# Substitutions in a minibinder against lichenan-specific phosphotransferase enzyme IIB component

The target is lichenan-specific phosphotransferase enzyme IIB component.

Target sequence: MAKALIICAAGMSSSLMAKKTTEYLQGQGQDITVEAIGATEGNKVIESAAFDLYLISPQTRMYFKQFADLGEKVGRPIVQIPPQAYVPIPTGVAALAKVVTDNL

Starting binder sequence: GLREEARRRSRRLLRLARRVERGGGDPYLAFHNVASRAVDEVDDEEERMRLENAGYDVLAFMVDGEGSEEEIREVIRRFEEIERLILRFIRAR

Computed backbone of the complex, before any changes:
């Protein structure tokens, strides 16, 4: 089982994207779970290295360099989510799922 | 109730976005594109970030239509903010 974490400004958008993307991946037979957390916890959660992949939402992109530097130190990939992959319609969900699978 | 009000605001905001995206394709993508363009015009970084997040949360409600009473109350406030932002964007064009 692989786990990816969306780092976002906490709210309905990150919860919905995590849910739909998990459902999409598992519906395709992949044992992958996507979760979400607020960016204020970003340093701590990356330092824990508890997830296999960290995904930085479009609205928190200003923290990407900071988180990427930390990910390199702990040996975990940190990836920016493109805006078109952060829309909770079928094309966006499929795009986010591809970002996840491409970087695990 | 609050849910019905949020649904009315969702429909109104989607109609507003279609006026900017003439001939529109997917209404949610049209809204996303218009909101993103309007957010890009906001000079203050903190306000831009807050409004961008509000736009994504509004979009999530438009697509899903679910939430606790507290979440729906919050999204109604965010609908108001995003509507004002888009109206300002339209007037500046």
């Amino acid at each position: 089982m692989a786990k990816a974490l969306i780092i976002c400004a906490a709210g309905m958008s990150s919860s919905l994207m995590a849910k739909k993307t998990t459902e999409y991946l598992q519906g395709q037979g992949q044992d992958i779970t996507v979760e979400a957390i607020g960016a204020t916890e970003g340093n701590k959660v990356i330092e824990s290295a508890a997830f296999d992949l960290y995904l930085i939402s479009p609205q928190t992109r200003m923290y990407f360099k900071q988180f990427a530097d930390l990910g390199e130190k702990v040996g975990r990939p940190i990836v920016q989510i493109p805006p078109q992959a952060y829309v909770p319609i079928p094309t966006g969900v499929a795009a986010l799922a591809k970002v996840v699978t491409d970087n695990l | 109730g609050l849910r019905e009000e949020a649904r009315r605001r969702s429909r109104r905001l989607l109609r507003l976005a279609r006026r900017v995206e003439r001939g529109g394709g997917d209404p949610y993508l049209a809204f996303h594109n218009v909101a993103s363009r309007a957010v890009d015009e906001v000079d203050d970084e903190e306000e831009r970030m807050r409004l961008e997040n509000a736009g994504y949360d509004v979009l999530a409600f438009m697509v899903d239509g679910e939430g606790s009473e507290e979440e729906i109350r919050e999204v109604i406030r965010r609908f108001e903010e995003i509507e004002r932002l888009i109206l300002r964007f339209i007037r500046a064009r």

All structures and binding outcomes described here are computed, and none has been measured.

## Glu52 to Tyr

Glu52, in the binder's third helix, rests against target Gln59 and forms a salt bridge with target Arg61. Replacing it with Tyr is predicted to diminish binding, so the starting design is kept. The tyrosine only grazes those two residues, and probably gives up the charge pair without supplying useful packing in return.

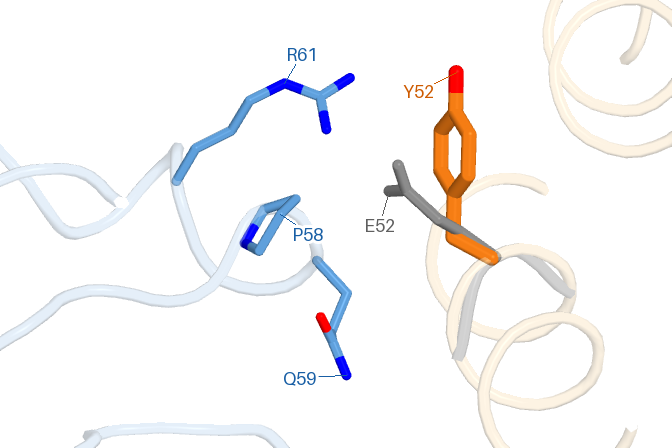
Binder Glu52 (gray) to Tyr (orange), with target Pro58, Gln59 and Arg61 in blue. These views use one predicted model apiece and draw its polar contacts as dashes; the description keeps to bonds found in a majority of the models.

## Asn53 to Trp

This variant places Trp at binder Asn53, which hydrogen-bonds to target Gln59. It comes out behind in the prediction and is set aside. The tryptophan lies against target Ala9 and Gln59 and bonds to the Gln59 backbone, so the loss is not obvious from the contacts. A compact polar side chain may simply fit better.

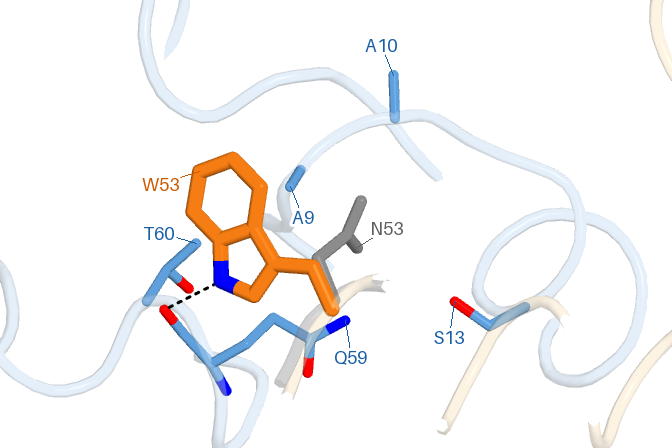
Binder Asn53 to Trp, with target Ala9, Ala10, Ser13, Gln59 and Thr60.

## His32 to Ile

In the binder's second helix, His32 leans on target Val87. With Ile here, predicted binding is reduced, and His stays. The isoleucine hardly reaches that valine, suggesting that a short, branched side chain spans the gap less well than a ring.

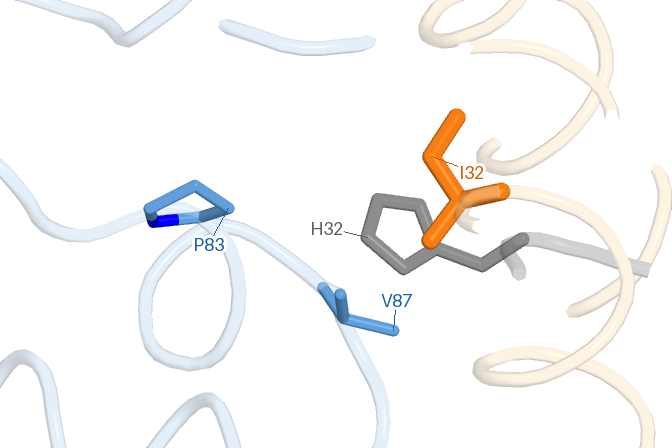
Binder His32 to Ile, with target Pro83 and Val87.

## Ala60 to Trp and Asp64 to Arg

Binder Ala60, nestled against target Met12, Ser13 and Leu16, becomes Trp, while binder Asp64, which touches the same leucine, becomes Arg. The pair is predicted to diminish binding sharply and is dropped. No reliable bound arrangement emerges. Crowding by tryptophan in a space suited to a methyl group is plausible, though the two effects cannot be separated.

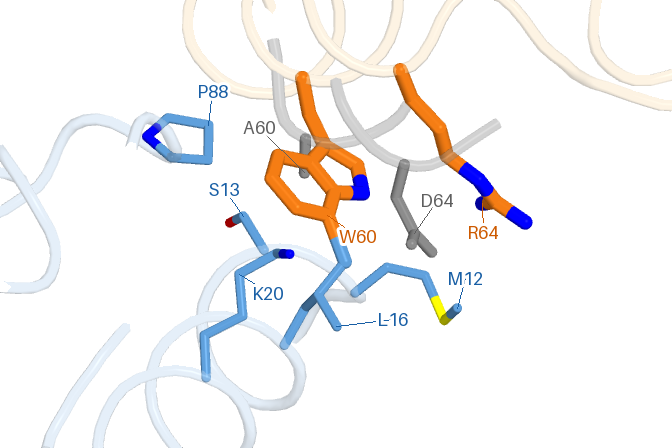
Binder Ala60 to Trp and Asp64 to Arg, with target Met12, Ser13, Leu16, Lys20 and Pro88.

## Leu59 to Val

Binder Leu59, in contact with target Val87 and Pro88, is shortened to Val. Predicted binding is essentially unchanged, and Leu is retained. The smaller side chain keeps only the contact with target Pro88, which suggests that the other is dispensable at this position.

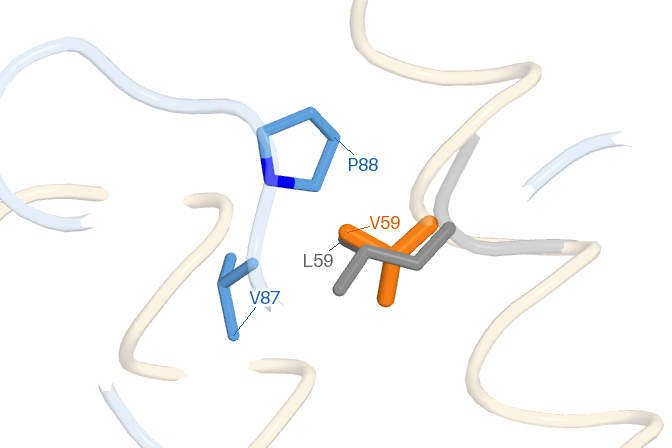
Binder Leu59 to Val, with target Val87 and Pro88.

## Glu52 to Pro

Proline replaces binder Glu52, the partner of target Gln59 and Arg61. This variant falls far behind the starting design in the prediction. The proline makes no lasting contact with the target and, lacking a backbone amide hydrogen, probably also disturbs the helix that carries most of the interface.

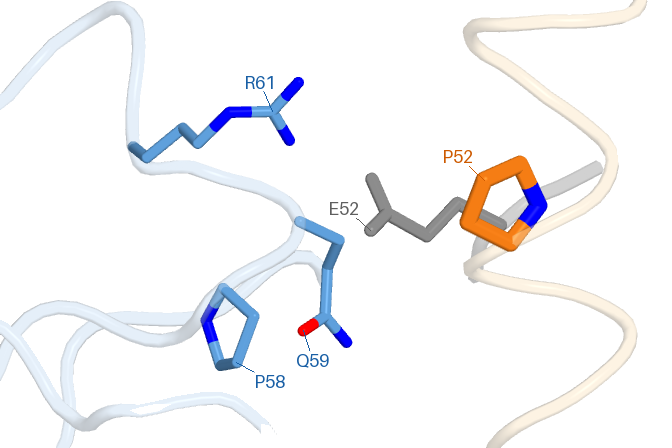
Binder Glu52 to Pro, with target Pro58, Gln59 and Arg61.

## Tyr56 to Phe and Val63 to Ile

Binder Tyr56, which sits against target Pro58, Gln59 and Tyr86, becomes Phe, and binder Val63, which meets target Pro88, becomes Ile. Predicted binding is greatly reduced, so neither is kept. The phenylalanine loses target Gln59 while holding its other partners, and the isoleucine still meets target Pro88. The missing hydroxyl may matter, but the extra bulk at position 63 could also contribute.

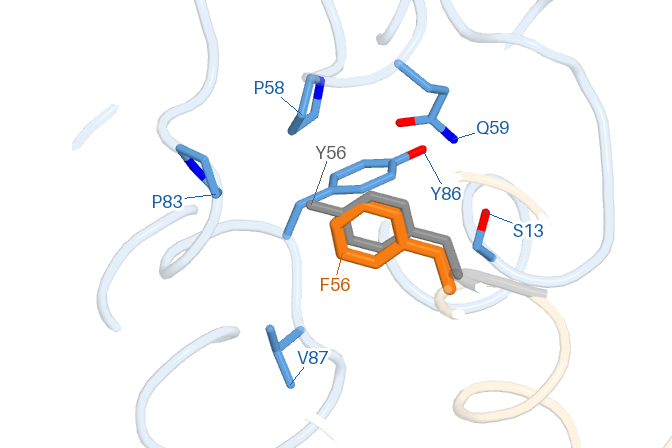
Binder Tyr56 to Phe, with target residues including Pro58, Gln59, Pro83 and Tyr86.

## Tyr56 to Phe and Asp57 to Leu

The same Tyr56 substitution is now paired with Leu at binder Asp57, which hydrogen-bonds to the backbone of target Met12 and Ser13 and to the Ser13 side chain. The combination is predicted to diminish binding severely and is discarded. The binder cannot be placed with confidence. Leucine cannot make aspartate's hydrogen bonds, a likely cost on top of any from removing the tyrosine hydroxyl.

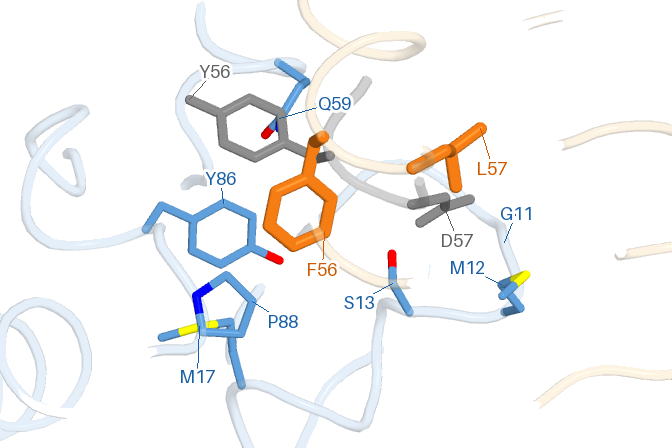
Binder Tyr56 to Phe and Asp57 to Leu, with target residues including Met12, Ser13, Gln59 and Tyr86.

## Asn53 to Met and Leu59 to Phe

Binder Asn53, bonded to target Gln59, changes to Met, and binder Leu59, beside target Val87 and Pro88, changes to Phe. The starting design stays far ahead in the prediction. How the variant would dock is uncertain. Loss of the polar amide, an oversized ring at position 59, or both may be responsible.

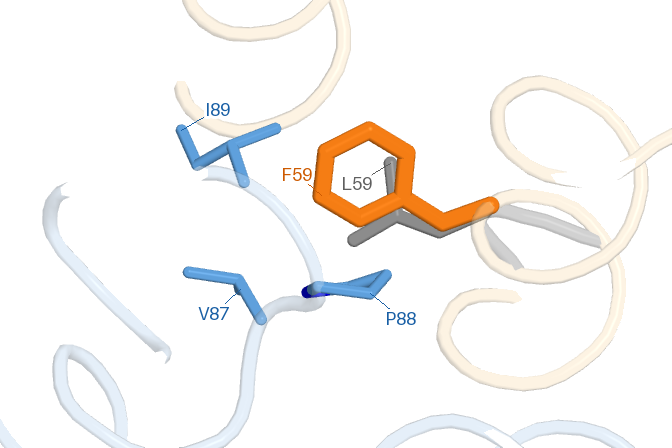
Binder Leu59 to Phe, with target Val87, Pro88 and Ile89.

## Asp26 to Gly and Tyr56 to Val

Asp26, in a binder loop that just brushes target Ile89, becomes Gly. Val also replaces binder Tyr56, whose ring meets target Pro58, Gln59 and Tyr86. Predicted binding is much reduced, and both are rejected. The model gives no dependable complex. Valine is probably too small to stand in for the ring, although a more flexible loop could add to the loss.

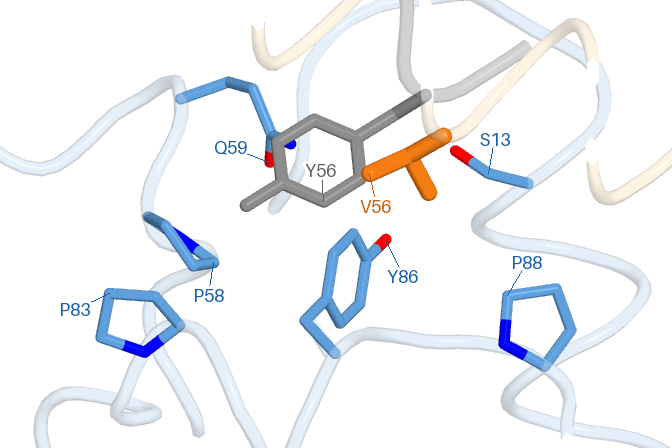
Binder Tyr56 to Val, with target residues including Pro58, Gln59 and Tyr86.

## Tyr56 to Thr

Here binder Tyr56 alone changes, putting Thr in place of the ring that touches target Pro58, Gln59 and Tyr86. The variant comes out far behind in the prediction, so Tyr remains. Threonine hydrogen-bonds to target Gln59 but loses the ring's packing. Binder Asn53 also loses its bond to that glutamine, and binder Leu59 its contact with target Val87. The tyrosine thus appears to anchor this region.

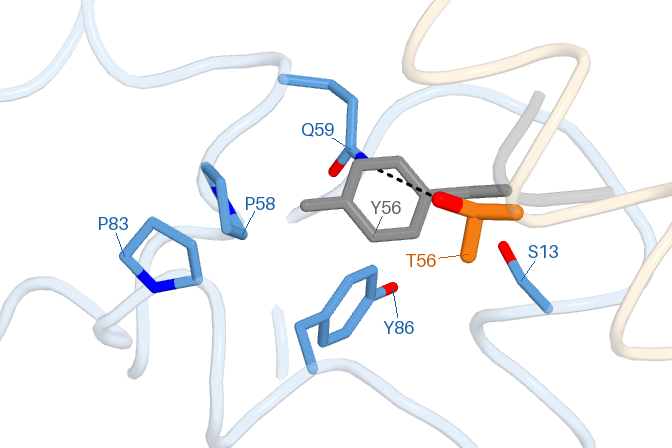
Binder Tyr56 to Thr, with target Ser13, Pro58, Gln59, Pro83 and Tyr86.

## Arg78 to Lys

Arg78, in the binder's fourth helix, has no persistent contact with the target. Changing it to Lys is predicted to boost binding, and this variant becomes the best design so far. The lysine keeps the positive charge and likewise has no stable target partner, so the contacts do not explain the gain.

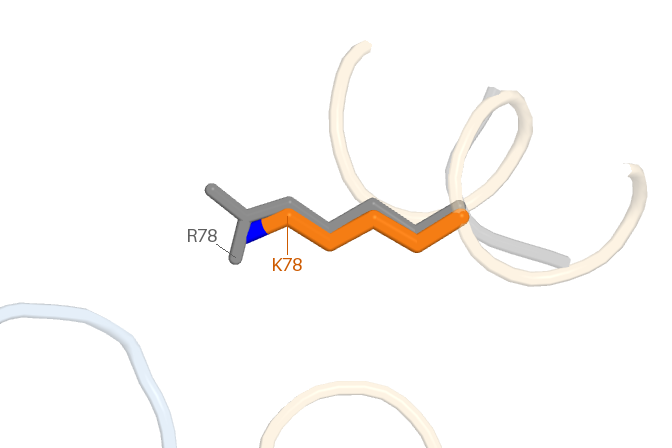
Binder Arg78 to Lys, with no target residue near enough to be drawn.

## His32 to Trp and Asp57 to Tyr

In the Lys78 design, binder His32 touches target Pro83 and Val87, while binder Asp57 touches target Gly11 and bonds to target Met12 and Ser13. With Trp and Tyr in their respective places, predicted binding is strongly reduced, and neither carries forward. The tryptophan meets only target Val87, and the tyrosine rests on target Met12 without the hydrogen bonds. Losing those bonds is a likely cause, though the larger ring at position 32 may share the blame.

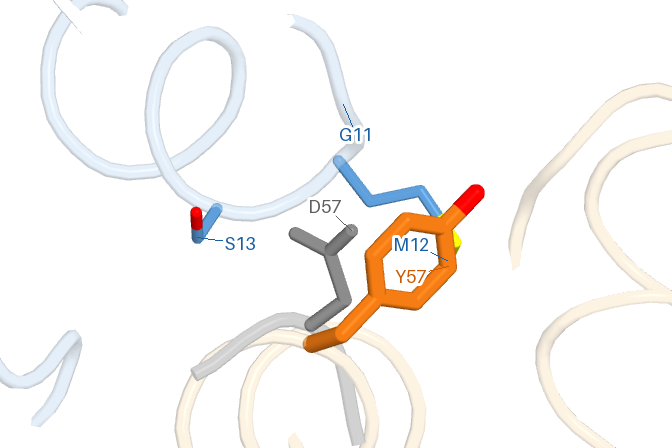
Binder Asp57 to Tyr, with target Gly11, Met12 and Ser13.

## Met49 to Val and Asp57 to Gln

Binder Met49, which lies against target Met62, becomes Val, and binder Asp57, bonded to target Met12 and Ser13, becomes Gln. The prediction puts this variant far behind the best design so far. Valine still reaches target Met62, but glutamine bonds instead to the backbone of target Ala10, and binder Phe61 parts from target Met12. Although neither substitution is tested alone, this suggests that polarity cannot replace aspartate's length and charge.

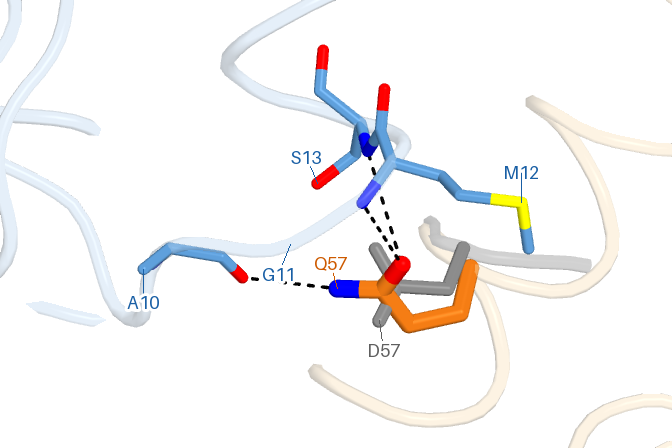
Binder Asp57 to Gln, with target Ala10, Gly11, Met12 and Ser13.

## His32 to Phe and Glu52 to Met

Phe replaces binder His32, next to target Pro83 and Val87, and Met replaces binder Glu52, which touches target Gln59 and pairs with target Arg61. Predicted binding is improved, and both join Lys78 in the best design so far.

The phenylalanine keeps histidine's partners and adds target Gln84, while the methionine lies along target Pro58 and Gln59. Binder Tyr56 gains a hydrogen bond to the backbone of target Pro83, and binder Met49 reaches target Gln59. Better packing seems to outweigh both the lost salt bridge and a new, potentially repulsive approach of binder Arg48 to target Arg61. Neither substitution can be credited alone.

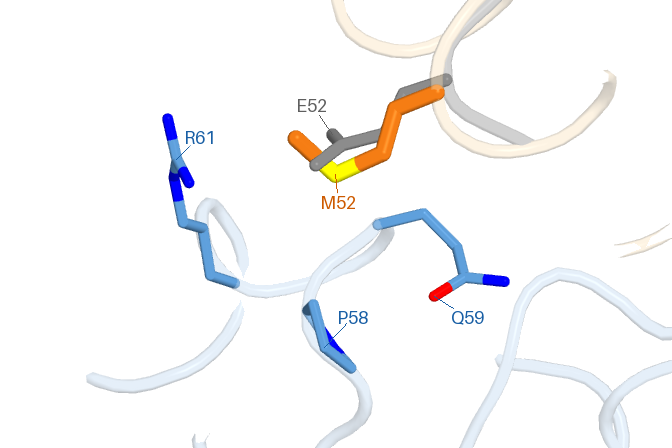
Binder Glu52 to Met, with target Pro58, Gln59 and Arg61.

## Tyr28 to Arg and Gly67 to Leu

Binder Tyr28, resting on target Ile89, becomes Arg, and Gly67, in a binder loop that skims target Met12, becomes Leu. Together they are predicted to diminish binding greatly and are not adopted. The arginine still touches target Ile89. The leucine settles on target Met12, but binder Phe61 and Val75 lose contact with it. Leucine may displace that packing, or a charged side chain may suit the nonpolar isoleucine poorly.

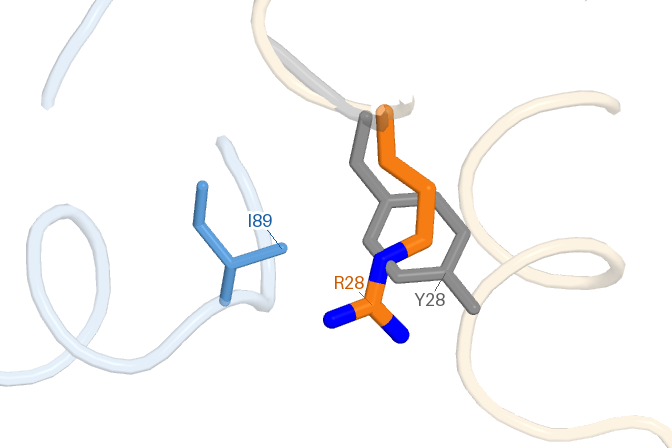
Binder Tyr28 to Arg, with target Ile89.

## The final design and what the predictions favor

The best design overall carries His32 to Phe, Glu52 to Met and Arg78 to Lys, and its predicted binding is greatly improved over the start.

Final binder sequence: GLREEARRRSRRLLRLARRVERGGGDPYLAFFNVASRAVDEVDDEEERMRLMNAGYDVLAFMVDGEGSEEEIREVIRKFEEIERLILRFIRAR

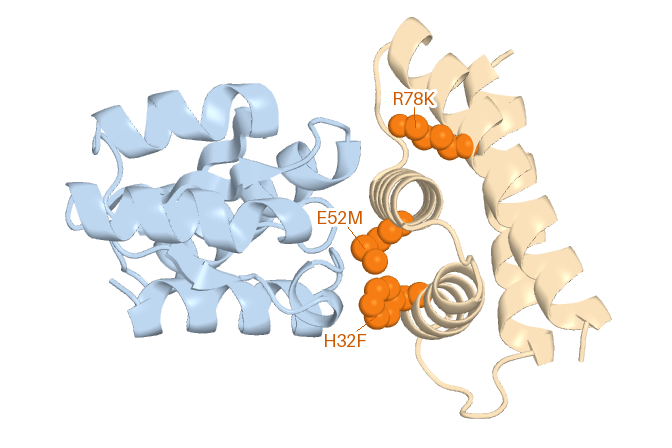
The final complex, with the target pale blue, the binder pale orange and side chains that differ from the start as orange spheres.

The predictions favor an interface built on the binder's third helix, around Tyr56 and Asp57. Tyrosine offers a ring to target Pro58, Gln59 and Tyr86, along with a hydrogen bond to the backbone of target Pro83. Aspartate offers a short carboxylate to target Met12 and Ser13. Every variant altering either falls far behind, although Asp57 is only changed alongside other residues.

Around this core, the favored binder has a compact hydrogen-bonding Asn53, a small Ala60 and an aliphatic Leu or Val at position 59. Phe32 and Met52 together extend the nonpolar packing, while binder Tyr28 covers target Ile89 and binder Phe61 and Val75 meet target Met12. Lys78 is favored for no evident structural reason.

The predictions argue against Pro or Tyr at binder position 52, Trp at 53, Ile at 32 and Thr at 56. Paired substitutions also caution against added bulk at positions 59, 60 and 67 and a positive charge at 28. New contacts appear most useful when they leave the central hydrogen bonds and packing intact.